Researcher: The target is a GH36 C-terminal domain-containing protein from Lactiplantibacillus, possibly just one domain of it: MIKYQQLKSTFIKAHFYRLPTTRHVVAWLLVTADKKQAICCYLNGLNSAVKTQHPLPLHYLDAELTYSDSSGNSYTGHQLNTMGIPLKPTNADFTSQLIYLRQS

The starting binder is a nanobody, numbered sequentially rather than by an antibody scheme: QVQLQESGGGLVQAGGSLRLSCAASAALSDIILMGWYRQAPGKERAAAAAAGINGNTDAADSVKGRFTISRDNAKNTVYLQMNSLKPEDTAVYYCAAILWDDNGPTYWGQGTQVTVSS

What does the site look like?

Modeller: Target strands present a largely hydrophobic face, including F16, W28, I39, C41, L43, F94 and L98, with R18 and S96 as polar points. Beside it, a helical stretch carries Y4, L7, K8, F11 and I12. Every structure and binding effect we discuss is a computed prediction, not a measurement. Each mutant is compared with the parent sequence, the best binder so far.

Researcher: In CDR3, W100 rests against target I2, Y4, L7, I39, L98 and Y100, while N103 grazes target K88. Predict the consequence of W100R/N103Y for target engagement.

Modeller: Probably weaker engagement. No reliable pose emerges. Arginine may be a poor match for those nonpolar neighbours, but the tyrosine could also contribute.

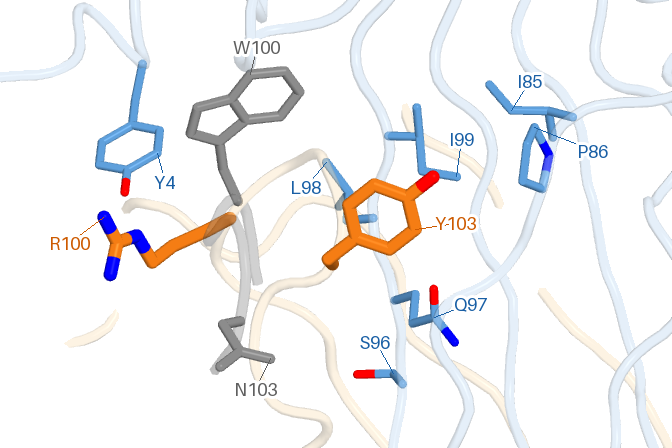
W100R/N103Y laid onto the parent's pose near target Y4, S96 and L98, with old side chains gray, new ones orange and target residues blue. Only one of the repeated predictions is pictured each time, with dashes for its possible hydrogen bonds; the description keeps to bonds found in a majority of the models.

Researcher: N54 in CDR2 touches target I12 and hydrogen-bonds to the A14 backbone. T106 in CDR3 touches target L43 and hydrogen-bonds to F94 and S96. Could N54G/T106A boost affinity?

Modeller: No, predicted binding stays about level. G54 only skims target I12. A106 keeps a backbone bond to target F94, and binder G104 gains one to target S96, perhaps offsetting the lost hydroxyl.

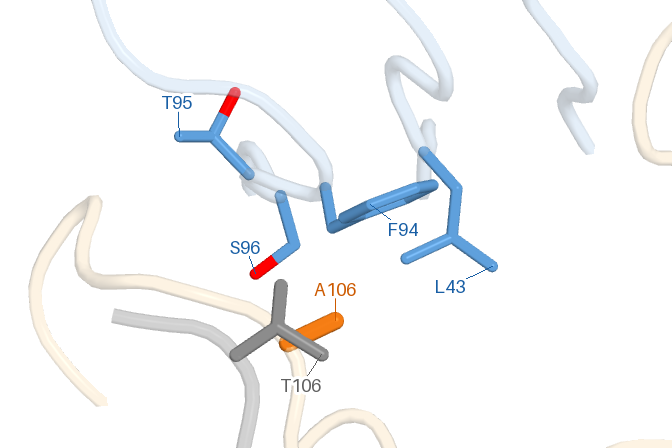
T106A beside target L43, F94 and S96.

Researcher: L99 in CDR3 only brushes target L98. What's the effect of L99V on binding?

Modeller: Neutral, as modelled. Valine makes the same marginal contact, so shortening this side chain probably costs little.

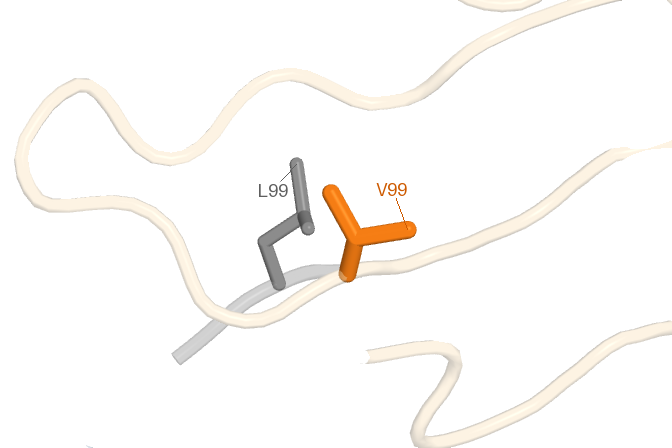
L99V, with no target residue close enough to be drawn.

Researcher: In CDR1, D30 lies against target Y4, and I32 against target I39, C41 and L98. Where does D30S/I32K land relative to the parent sequence?

Modeller: Far below it in predicted binding, with no dependable pose. Burying a lysine's charge in that hydrophobic patch is a plausible cause, though D30S isn't tested separately.

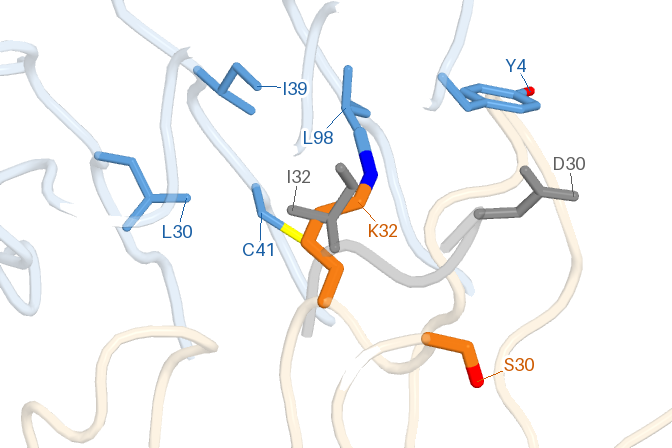
D30S/I32K near target Y4, I39, C41 and L98.

Researcher: L33 in CDR1 sits against target F16 and W28. What does L33G predict for engagement?

Modeller: Probably weaker engagement. Glycine scarcely reaches target W28, and contacts elsewhere reshuffle, with binder N54 losing target I12 and binder W100 losing target L7. Removing the side chain likely leaves a gap over the aromatic rings.

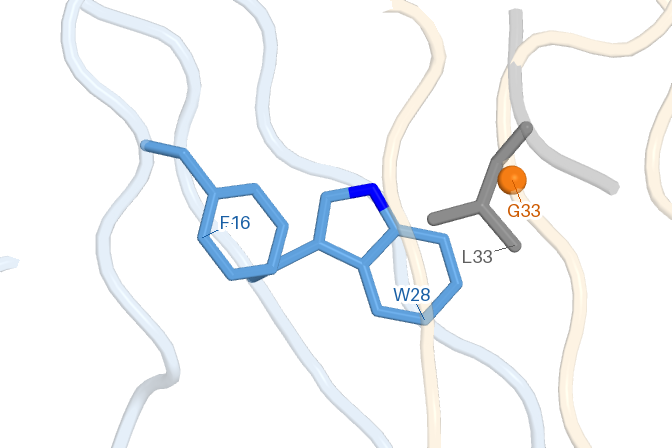
L33G beside target F16 and W28.

Researcher: N56 in CDR2 touches target F16, and W100 still reaches from target I2 across to Y100. Could N56F/W100Y strengthen binding?

Modeller: No, it likely reduces binding. F56 still meets target F16, but binder Y100 retains only target I2, Y4 and L7, and binder D58 loses its packing against target R18. Either loss might matter.

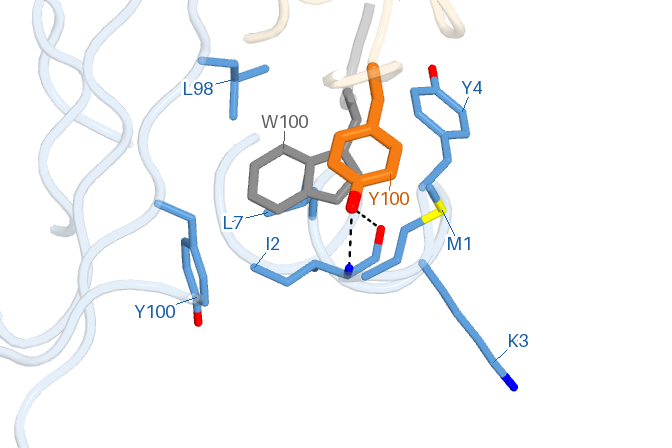
W100Y near target I2, Y4, L7 and L98.

Researcher: L33 covers target F16 and W28, and N54 meets target I12 and A14. How does L33I/N54G affect binding?

Modeller: Positively, by prediction, and this becomes the parent sequence. I33 keeps both aromatic contacts and adds target C41, which binder I98 now reaches too. G54 gives up the hydrogen bond. Isoleucine's branching may fit this surface more snugly, though neither substitution is tested alone.

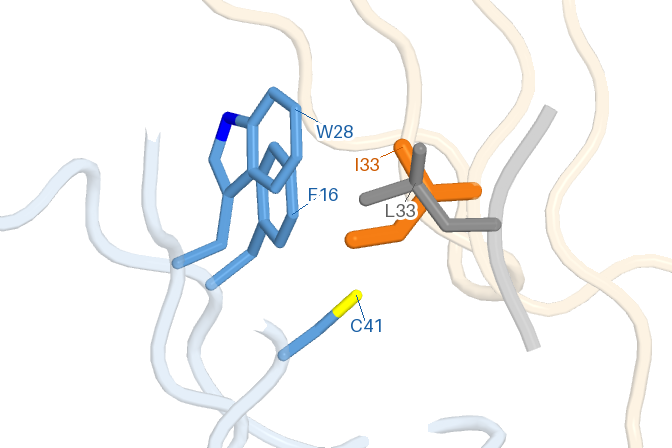
L33I beside target F16, W28 and C41.

Researcher: I98 in CDR3 contacts target C41 and S96. Where does I98A fall against this new parent?

Modeller: Below it, in the prediction. Alanine only grazes target C41, L43 and S96, and framework R45 and W108 lose target F94 and L43 respectively. Binder D102 gains a salt bridge to target K88, but this apparently cannot replace the hydrophobic packing.

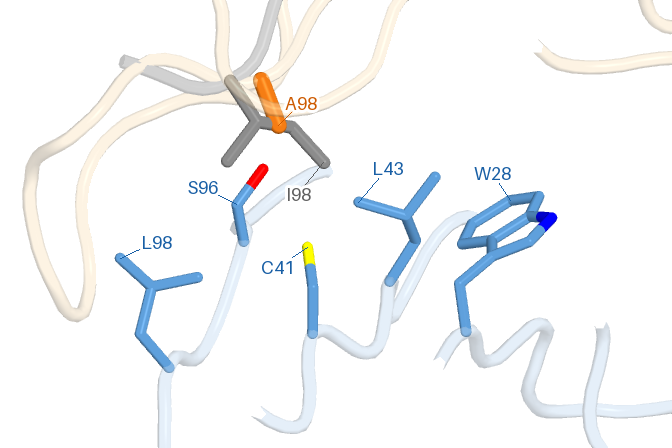
I98A near target C41, L43 and S96.

Researcher: I33 lies on target F16, W28 and C41. Predict the consequence of I33D.

Modeller: Probably much weaker engagement, and no trustworthy pose. A carboxylate would shed water with no positive partner among those residues. Together with L33G, this suggests the position needs hydrophobic bulk.

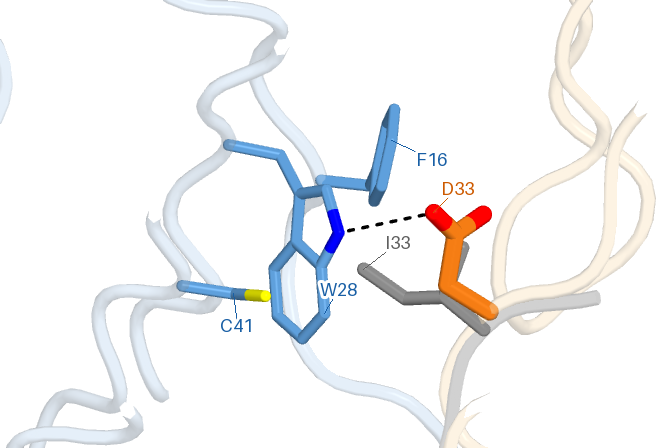
I33D beside target F16, W28 and C41.

Researcher: In the current parent, W100 contacts target Y4, K8, F11 and I39. Could W100N raise affinity?

Modeller: No, binding likely stays level. Asparagine hydrogen-bonds to the target I2 backbone and touches Y4 and L7. Binder I32 and I53 gain contacts with the target helix, while binder D30 loses a salt bridge to target K8. These exchanges may balance, so a large ring isn't indispensable here.

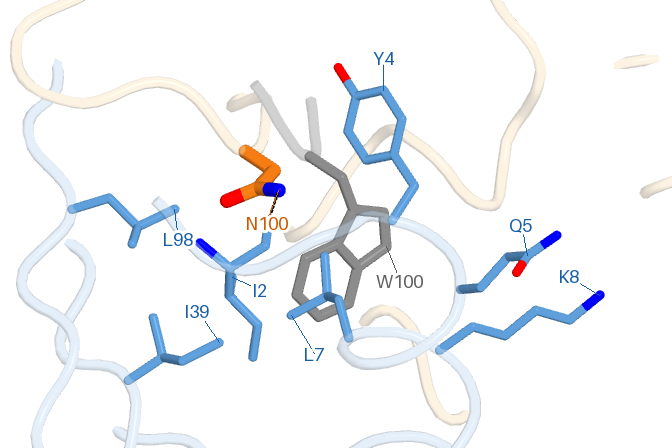
W100N near target I2, Y4, L7 and K8.

Researcher: In CDR2, A50 touches target W28 and G54 skims target I12. What's the effect of A50L/G54K?

Modeller: Negative, as computed. K54 bonds to the backbone of target I12 and A14 and reaches F16 and L30, but L50 only brushes target W28 and its neighbours. The pose shifts, parting binder I32 from target I39 and binder I33 from target F16. The added bulk may push the binder out of place.

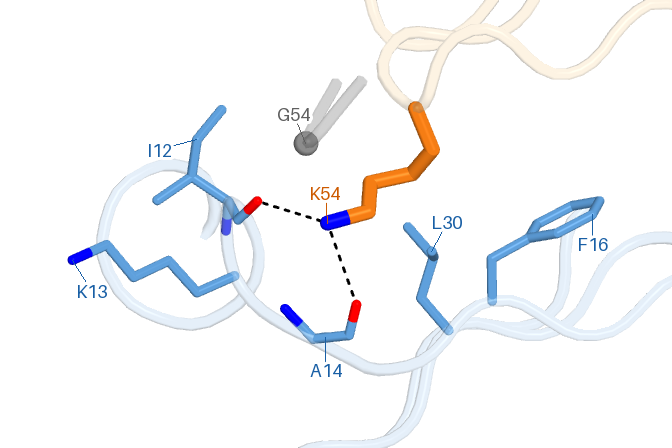
G54K near target I12, A14, F16 and L30.

Researcher: G54 has only that light contact, while T106 touches target L43 and hydrogen-bonds to S96. Where does G54D/T106P land?

Modeller: Far below the parent in predicted binding, without a credible pose. Proline lacks a backbone NH and may distort CDR3 along the target strand, while aspartate brings charge near target I12. Their shares can't be separated.

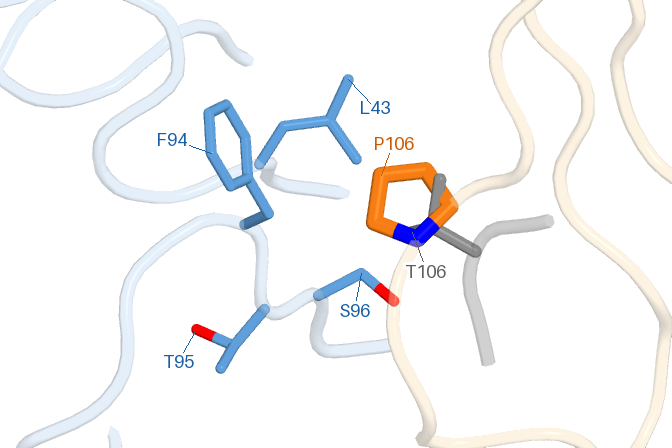
T106P beside target L43, F94 and S96.

Researcher: In CDR2, G52 grazes target F16 and D58 forms a salt bridge with target R18. What do you predict for G52P/D58S?

Modeller: Probably no real change in engagement. P52 meets target F16 and L30, and S58 touches target F16, which binder N56 no longer does. New packing may compensate for the lost salt bridge.

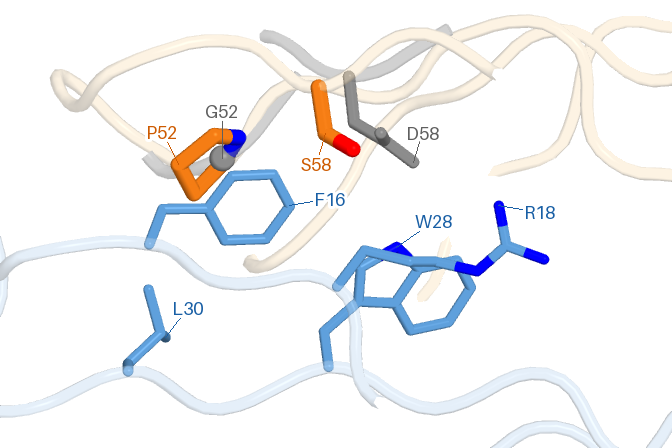
G52P/D58S near target F16, R18 and L30.

Researcher: W100 remains against target Y4, K8, F11 and I39. Could W100F boost affinity?

Modeller: Yes, it likely boosts binding, and the mutant becomes the parent sequence. Phenylalanine keeps those contacts, adds target L7 and makes a backbone hydrogen bond to target Q5. The smaller ring seems to settle more closely against the helix.

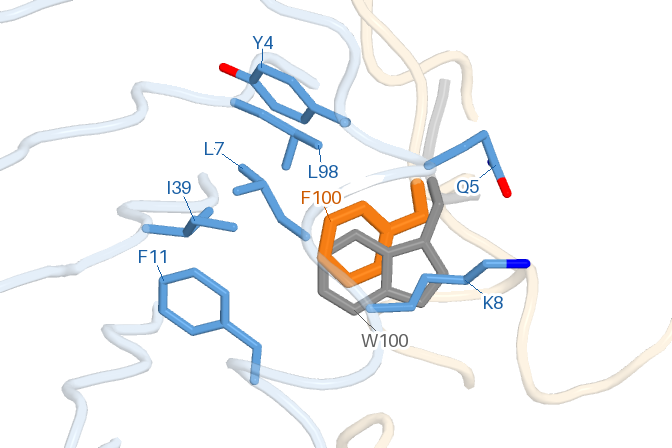
W100F among target Y4, Q5, L7, K8, F11 and I39.

Researcher: N56 touches target F16, and F100 has the contacts you just described. How does N56Y/F100W affect binding?

Modeller: Very negatively, by prediction. Y56 still meets target F16, but the pose shifts and W100 lacks the contacts with target Q5, L7 and F11. Tryptophan is already the poorer option at 100, and the size of the drop hints that tyrosine at 56 adds a cost.

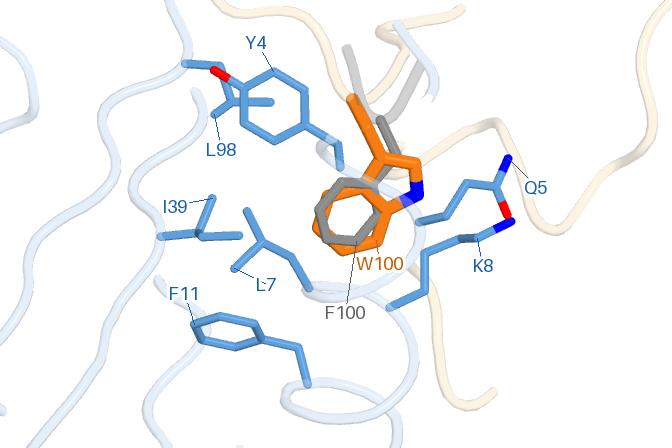
F100W near target Y4, L7, K8, F11 and I39.

Researcher: D30 in CDR1 pairs with target K8. Where does D30Y stand against the parent?

Modeller: Below it, as modelled. Tyrosine lies against target Y4, but the salt bridge is gone. Aromatic contact seems a poor trade for that charge pair in this setting.

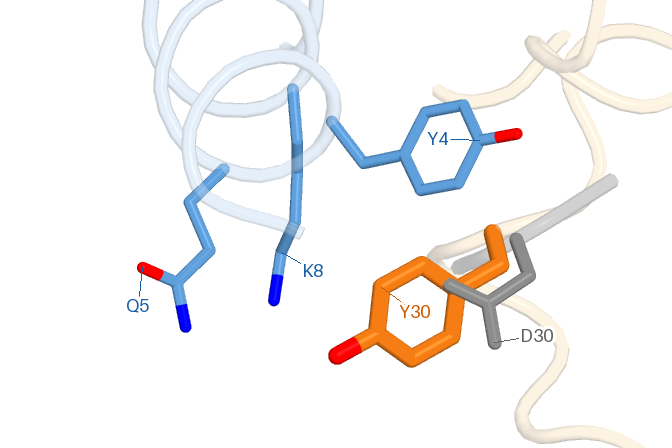
D30Y near target Y4, Q5 and K8.

Researcher: G52 in CDR2 makes only glancing contact with target F16. Predict the consequence of G52S.

Modeller: Probably stronger engagement, so the substitution is carried forward. Serine sits properly against target F16. A small side chain may fill spare room and steady the loop.

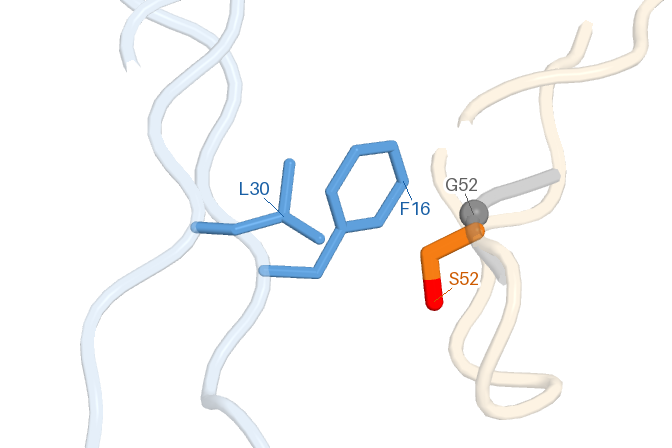
G52S beside target F16 and L30.

Researcher: Which sequence is best overall?

Modeller: The one carrying L33I/G52S/N54G/W100F, which has a confidently modelled interface and is predicted to bind far better than the start: QVQLQESGGGLVQAGGSLRLSCAASAALSDIIIMGWYRQAPGKERAAAAAASIGGNTDAADSVKGRFTISRDNAKNTVYLQMNSLKPEDTAVYYCAAILFDDNGPTYWGQGTQVTVSS

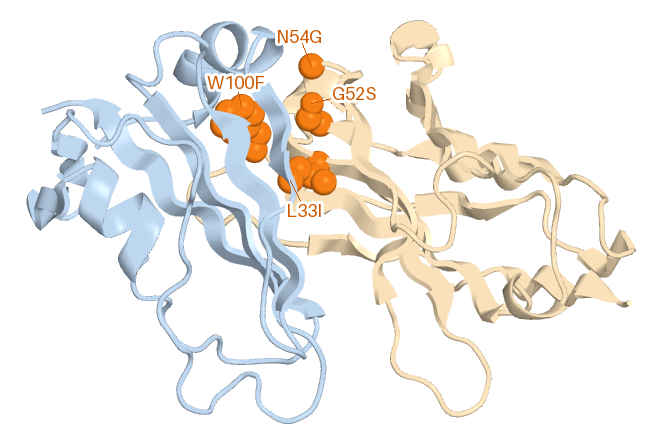
The final complex, with the target pale blue, the binder pale orange and side chains that differ from the start as orange spheres.

Researcher: So what does this target want from a binder?

Modeller: The predictions favor well-fitted hydrophobic side chains on its strands: I33 over target F16, W28 and C41, I32 against target L30, I39 and L98, and I98 by target C41. Framework Y37, R45 and W108 cover target L43 and F94. Against the target helix, phenylalanine does best at binder position 100, ahead of tryptophan and asparagine.

In CDR2 they favor small residues, with serine at 52, alongside alanine at 50 and glycine at 54. Binder D30 suits target K8 and D58 pairs with target R18, although mutants that lose either bridge can stay level when other contacts form. Binder T106 hydrogen-bonds to target S96, yet alanine appears tolerable there, as does valine at 99.

The predictions argue against shrinking 33 or 98, and against aspartate at 33 or tyrosine at 30. On the less certain evidence of paired substitutions, they also discourage charge at 32, 54 or 100, leucine at 50, aromatics at 56 and proline at 106.